The target is an HTH arsR-type domain-containing protein from Gammaproteobacteria.

Target sequence: MDIEIVAKALKELGHPTRLAIYKSVVRAGYKGIAVGGLQEKLDIPGSTLSHHVSGLASAGLISQRREGRTLFCVAEYEKLTSVIGFLQDECCFDEACEEEE

Starting minibinder sequence: SSEEEIFDELVSLAYELVEAMKEGDKEKAKEAAEKLSEAMEKYPEKIPDEVKDFINFLIDIVEDS

Folding the sequences together gives this model.
């Protein structure tokens, strides 16, 4: 249950634009990507980007770091590795996988 | 057993992929995604659906153009 909810949330994220933003932030690495860079890469209005970034931050999928007048988005990679660890712990690969019902 | 070895390989490659993305190593991320795709094809009936779904999500992040 919890694993399916997390995987579904990451994949669907409620909006295709929000998912595209999340993917771009994840690919940017631990240094993150400036909001202006995201806006330019994805060619979306600033107000739309700000809305989705706030939603992602509230969900704990990204964090925001301000350096001067520049706002950076950085992915929370521990969310992704936590899902992997959850799958490893919760998946019944041996005998239990045969008792699904 | 070979099922356990495939699952262990998938988990290891998934961690490698996330680390490569975190480090910004796009070539390593692509290589890990390719290895994940190959591992997924070895014993497709023996991999739980929720594991497949998450692994495909990770691969999609790397392969998104």
């Amino acid at each position: 249950m919890d694993i399916e909810i997390v995987a579904k949330a990451l994949k669907e994220l409620g909006h295709p634009t929000r998912l595209a933003i999340y993917k771009s932030v994840v690919r940017a690495g631990y240094k993150g990507i400036a909001v202006g860079g995201l806006q330019e890469k994805l060619d979306i209005p600033g107000s739309t980007l700000s809305h989705h970034v706030s939603g992602l931050a509230s969900a704990g999928l990204i964090s925001q770091r301000r350096e001067g007048r520049t706002l950076f988005c950085v992915a929370e990679y521990e969310k992704l590795t936590s899902v992997i660890g959850f799958l490893q712990d919760e998946c019944c690969f041996d005998e239990a996988c045969e008792e699904e019902e | 057993s070979s099922e356990e070895e495939i699952f262990d390989e998938l988990v290891s490659l998934a961690y490698e992929l996330v680390e490569a993305m975190k480090e910004g190593d796009k070539e390593k991320a692509k290589e890990a995604a390719e290895k994940l795709s190959e591992a997924m094809e070895k014993y497709p009936e023996k991999i739980p659906d929720e594991v497949k779904d998450f692994i495909n999500f990770l691969i999609d992040i790397v392969e998104d153009s």

All structures and binding effects here are computed, and it would take experiments to confirm them.

## Design 1: S65Q

Problem: What happens to binding when the binder carries S65Q?

Solution: Binding probably stays level. Neither serine nor glutamine at the binder's tail makes steady contact with the target, so the starting sequence remains the working design.

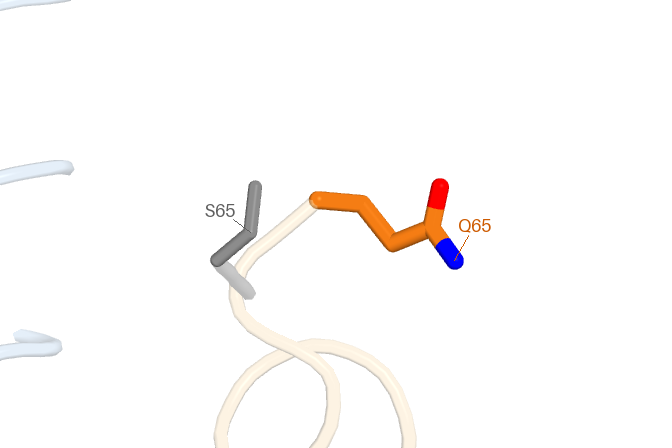
S65Q, with the old binder overlaid on the new pose: old side chains are gray, new ones orange, and target residues (none close enough here) blue. Each close-up shows one of several predicted models, with close polar atoms joined by dashes; the text counts only contacts that most of the models share.

## Design 2: E50R

Problem: If we swap in E50R, does the binder hold on any differently?

Solution: Not really; the predicted hold is about the same. In binder helix 3, arginine replaces a like-charge encounter with target E4 by a salt bridge to target E90. That attractive chemistry brings no clear gain, and the edit is dropped.

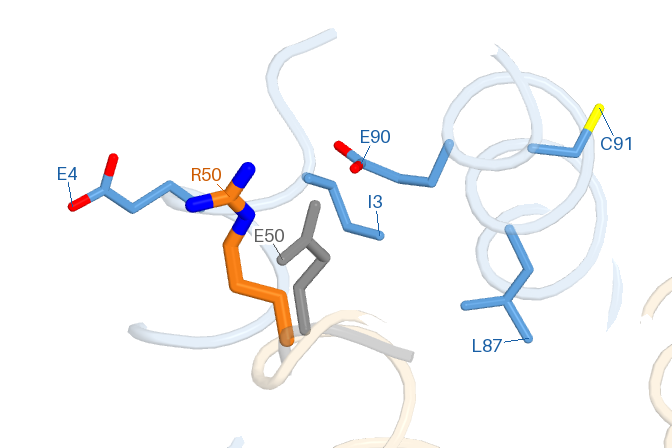
E50R with target I3, E4, L87, E90 and C91.

## Design 3: E3A, A14M, F57L

Problem: Suppose we order this variant. Should it bind better or worse than the working design?

Solution: Better; predicted binding improves. The pose shifts. In helix 1, binder A3 now grazes target E95 and A96, while M14 rests against target I84 as alanine did. In helix 3, F57 lay against target L10 and Y22, whereas L57 brushes target L10, L13 and L19. The hydrophobic surfaces may fit better, though no single edit can take the credit. All three enter the working design.

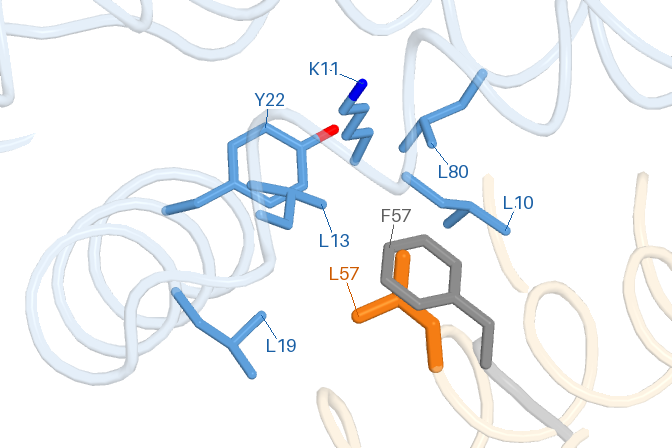
F57L with target residues including L10, L13, L19 and Y22.

## Design 4: F7Y, P48K, V62F

Problem: What do these three edits do to binding?

Solution: It probably deteriorates sharply. Binder position 7, in helix 1, exchanges target Q88 and A96 for C91. Loop residue 48 grazes target E90 instead of F93, and position 62 in helix 3 loses a backbone hydrogen bond to target R27. Any of these could contribute, and none is kept.

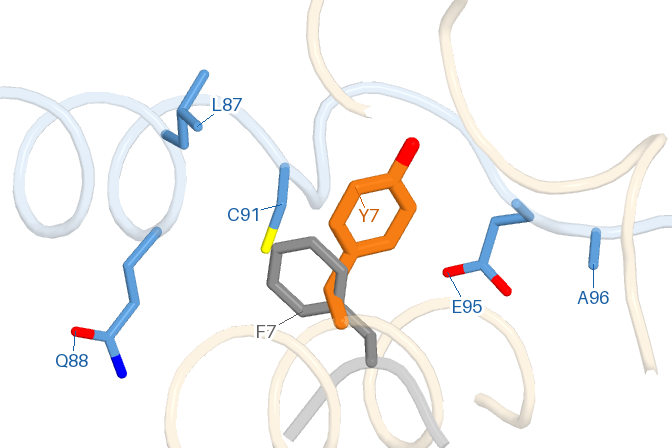
F7Y with target L87, Q88, C91, E95 and A96.

## Design 5: M14I, Y43V, P44T

Problem: Does this combination change the binder's hold?

Solution: Yes, the predicted hold weakens. Binder I14 reaches target V83 as well as I84, but loop residue 43 loses its hydrogen bond to the backbone of target A96. Position 44 stays out of contact. The pose shifts and binder Y15 leaves target T81 and G85, perhaps outweighing new packing elsewhere. We discard the edits.

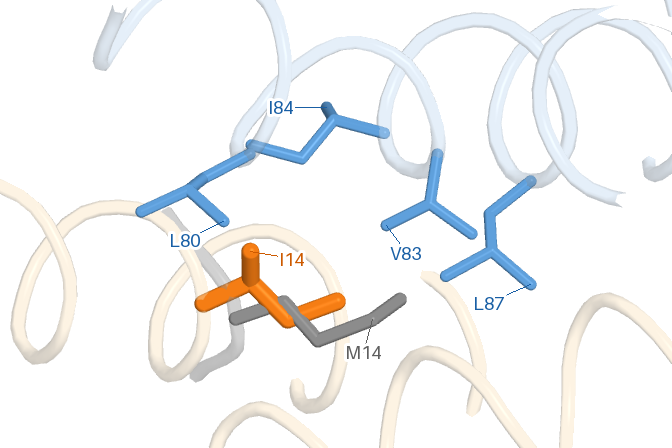
M14I with target L80, V83, I84 and L87.

## Design 6: Y15F, M21I, F54L

Problem: Would this variant bind better or worse than the working design?

Solution: Far worse, by prediction, and no reliable bound arrangement emerges. Y15F removes the hydroxyl that bonded to the backbone of target G85, and M21I alters a contact with target V26. F54L shrinks a side chain nestled among target L10, L80, V83, I84 and L87. Each is a suspect, and none stays.

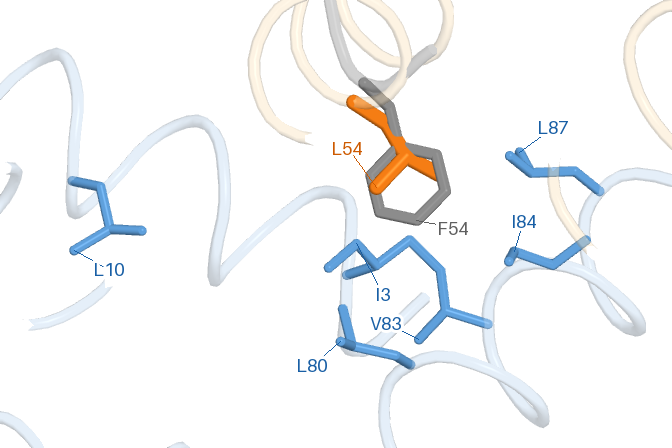
F54L with target I3, L10, L80, V83, I84 and L87.

## Design 7: M21Y

Problem: What happens to binding when the binder carries M21Y?

Solution: Binding probably improves. Like methionine, this tyrosine late in helix 1 lies against target V26. The new contacts appear elsewhere: binder F7 meets target C92, binder Y15 hydrogen-bonds to target Q88, and binder E50 meets target A7. The broad, rigid ring may help seat the whole binder. M21Y joins the working design.

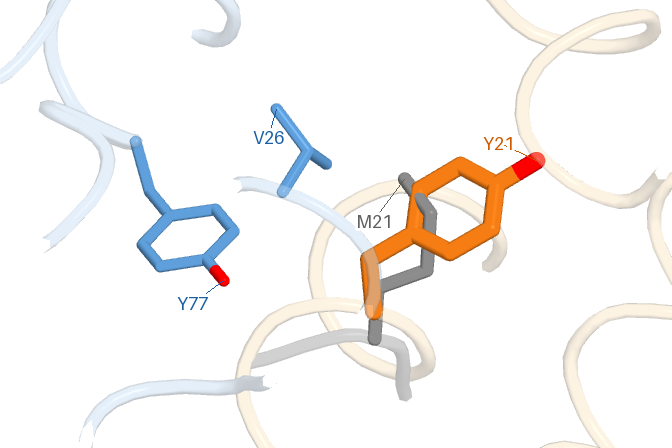
M21Y with target V26 and Y77.

## Design 8: Y21L, D53E, S65Q

Problem: If we swap in these edits, does the binder hold on differently?

Solution: Yes, it is expected to hold less well. Binder L21 still meets target V26, but the recently gained links to target Q88 and A7 vanish, consistent with a seating role for tyrosine. Binder positions 53 and 65 also shed light contacts, so the blame cannot be isolated. The working design stands.

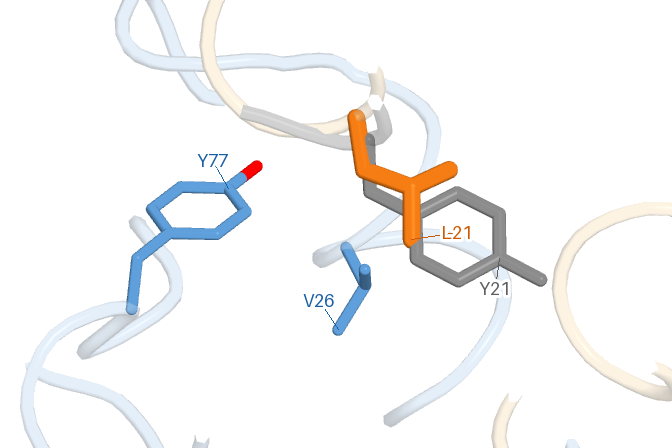
Y21L with target V26 and Y77.

## Design 9: E4R, Y15R, L57I

Problem: If we order this variant, should we expect better or worse binding?

Solution: Worse; predicted binding drops. Binder R15 keeps target I84 and Q88 but loses T81 and G85. Binder I57 only skims target L10, where leucine packed against both L10 and L13. In helix 1, R4 adds just glancing contacts with target C91 and D94. The lost packing may explain the drop, and we keep none of the edits.

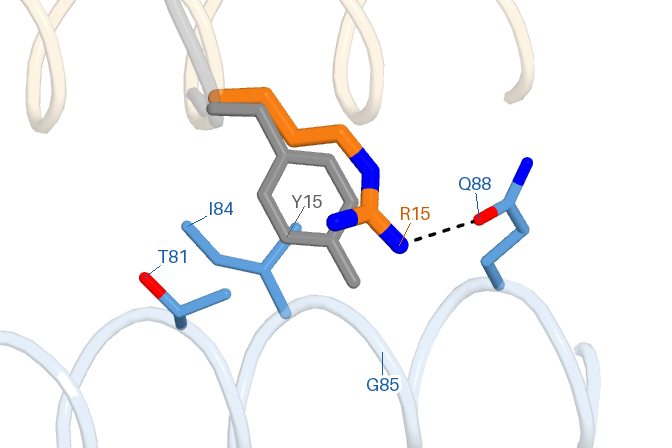
Y15R with target T81, I84, G85 and Q88.

## Design 10: I47L

Problem: How does binding respond to I47L?

Solution: It probably deteriorates. Isoleucine in this binder loop sits against target F93, while leucine finds no lasting contact. Binder L10 loses target F93 too. The two side chains are the same size, so shape appears to matter. I47 stays.

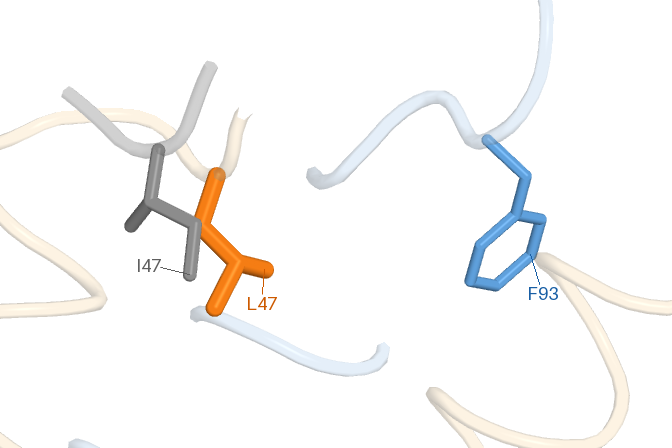
I47L with target F93.

## Design 11: F7L, L57F, I61K

Problem: Does the binder grip any differently with these edits?

Solution: Yes, its predicted grip is far weaker, with no trustworthy pose. Binder F7 had covered target Q88, C91, C92 and F93, and leucine offers less surface. L57F restores bulk beside target L10 and L13, while I61K puts a charge where isoleucine met target K23 and V26. These are only possible causes. All three edits are dropped.

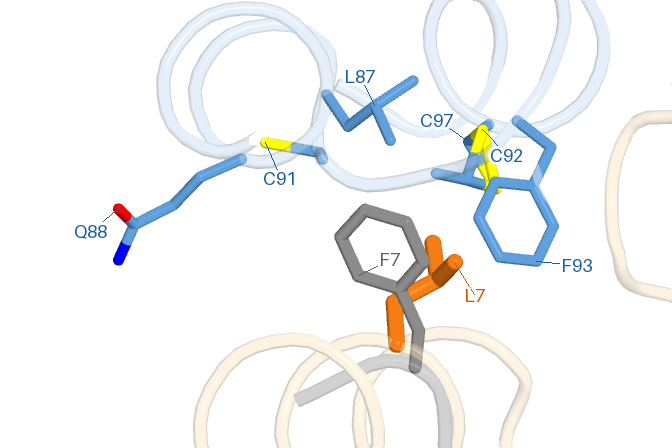
F7L overlaid on the earlier pose, with target residues including Q88, C91, C92 and F93.

## Design 12: E4R

Problem: Is E4R alone better or worse than the working design?

Solution: Neither; predicted binding is about the same. Binder position 4 has no steady target partner with either charge, although a few contacts change elsewhere. The edit is not carried forward.

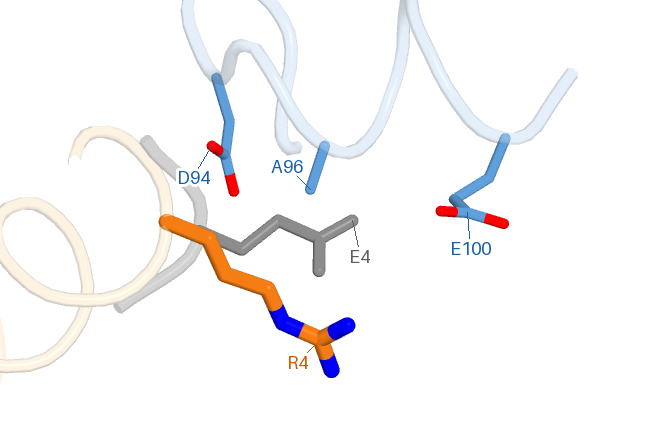
E4R with target D94, A96 and E100.

## Design 13: Y15R

Problem: What happens to binding with Y15R alone?

Solution: It probably deteriorates. Arginine keeps the packing against target I84 and the hydrogen bond to Q88, but gives up T81 and the backbone of G85. Tyrosine seems to suit this target helix because it pairs a flat packing surface with a well-placed hydroxyl. Y15 stays.

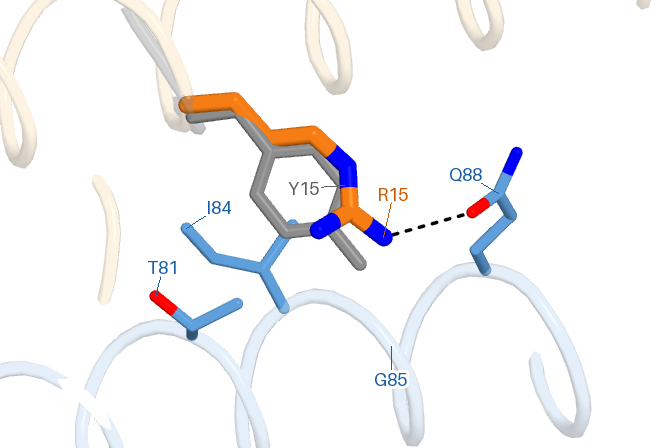
Y15R with target T81, I84, G85 and Q88.

## Design 14: P48L

Problem: If we swap in P48L, does the hold change?

Solution: Yes, the modelled hold weakens. Proline touches target I3 and F93, whereas leucine moves to target C92, and binder F7 loses target C91 and C92. Proline's compact, rigid ring may keep this loop in a fitting shape, and we retain it.

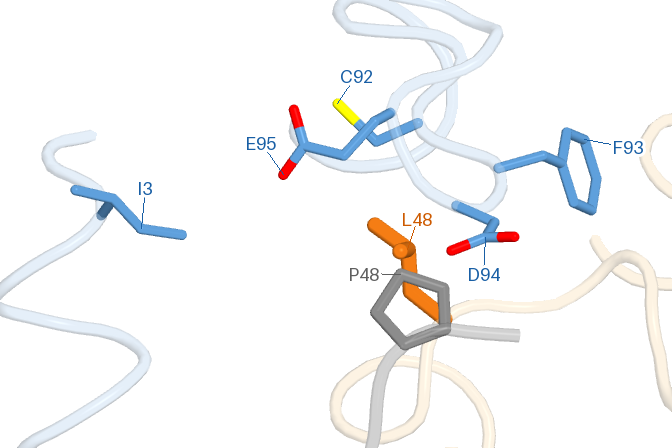
P48L with target residues including I3, C92 and F93.

## Design 15: Y15Q, Y43F, D64T

Problem: Should this variant bind better or worse than the working design?

Solution: Much worse; predicted binding drops steeply. Binder Q15 keeps only target I84, losing both of tyrosine's hydrogen bonds. Binder position 43 leaves target F93. Near the tail, T64 touches target K23 and R27 but cannot replace aspartate's salt bridges to R27 and K41. The losses may add up, and the edits are discarded.

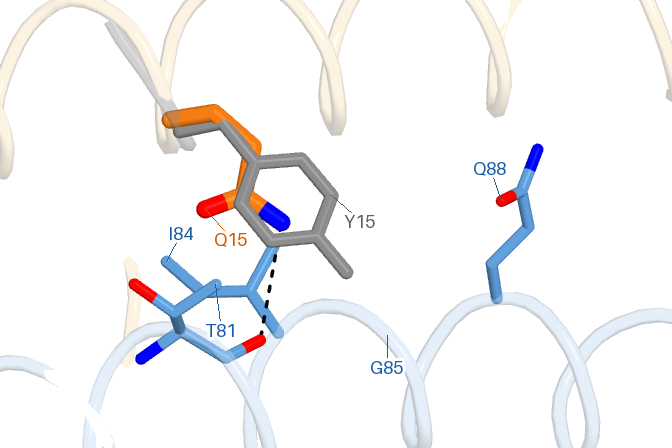
Y15Q with target T81, I84, G85 and Q88.

## Design 16: Y15Q, D53F, I61W

Problem: What happens to binding with this trio?

Solution: It probably deteriorates severely. Without a dependable pose, explanations are tentative. Y15Q again removes the binder's ring, D53F adds bulk near target L10, and I61W may crowd the site formed by target K23, V26 and R27. The working design is unchanged.

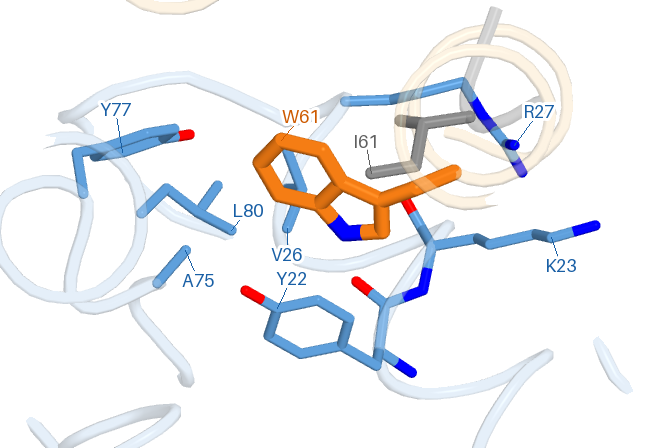
I61W overlaid on the earlier pose, with target residues including Y22, K23, V26 and R27.

## Design 17: L10A, D60E, I61A

Problem: With these edits swapped in, does the binder hold on differently?

Solution: Yes, it is predicted to hold far less well, and its placement is uncertain. The alanines trim binder side chains that met target F93 (position 10) and target K23 and V26 (position 61). D60E keeps its charge but lengthens the salt-bridge partner of target K23. Lost packing is a plausible but unisolated cause. None of the edits is kept.

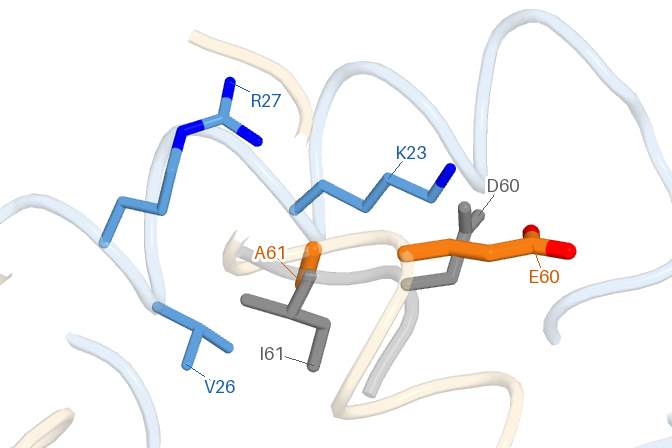
I61A and D60E overlaid on the earlier pose, with target K23, V26 and R27.

## What this target wants

The best design is design 7, which carries E3A, A14M, M21Y and F57L and is predicted to bind far better than the start.

Final sequence: SSAEEIFDELVSLMYELVEAYKEGDKEKAKEAAEKLSEAMEKYPEKIPDEVKDFINLLIDIVEDS

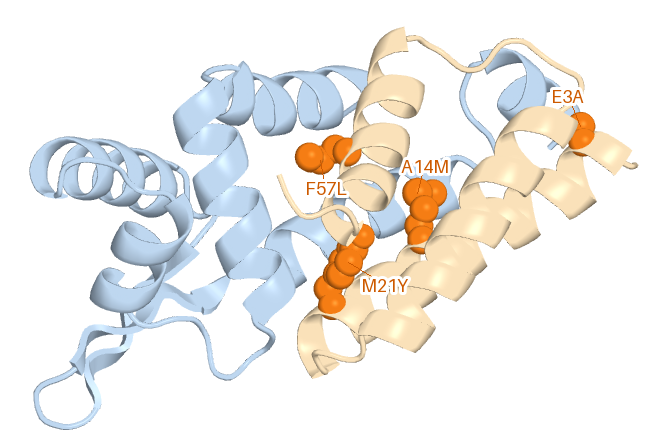
The final complex, with the target pale blue, the binder pale orange, and side chains that differ from the start as orange spheres.

The predictions favor a broad hydrophobic face with polar contacts at its edges. On binder helix 1, F7, L10, V11, M14, Y15 and V18 cover the target from Y77 to F93. Single edits support two tyrosines: Y15, which both packs and hydrogen-bonds, is favored over arginine, and Y21, beside target V26, over methionine. In the binder loop, Y43, I47 and P48 gather around target F93, and leucine is a poorer fit at either 47 or 48.

On binder helix 3, nonpolar V51, F54, L57 and I61 continue the face, while acidic D60 and nearby D64 pair with target K23, R27 and K41. Support for these choices is less direct, coming from modelled contacts and combined edits.

The predictions disfavor combinations that remove the rings at binder positions 7, 15 or 54, or make I61 charged, bulky or tiny. They also show little to gain from edits at binder positions 4 and 65, or from simply adding a salt bridge at 50.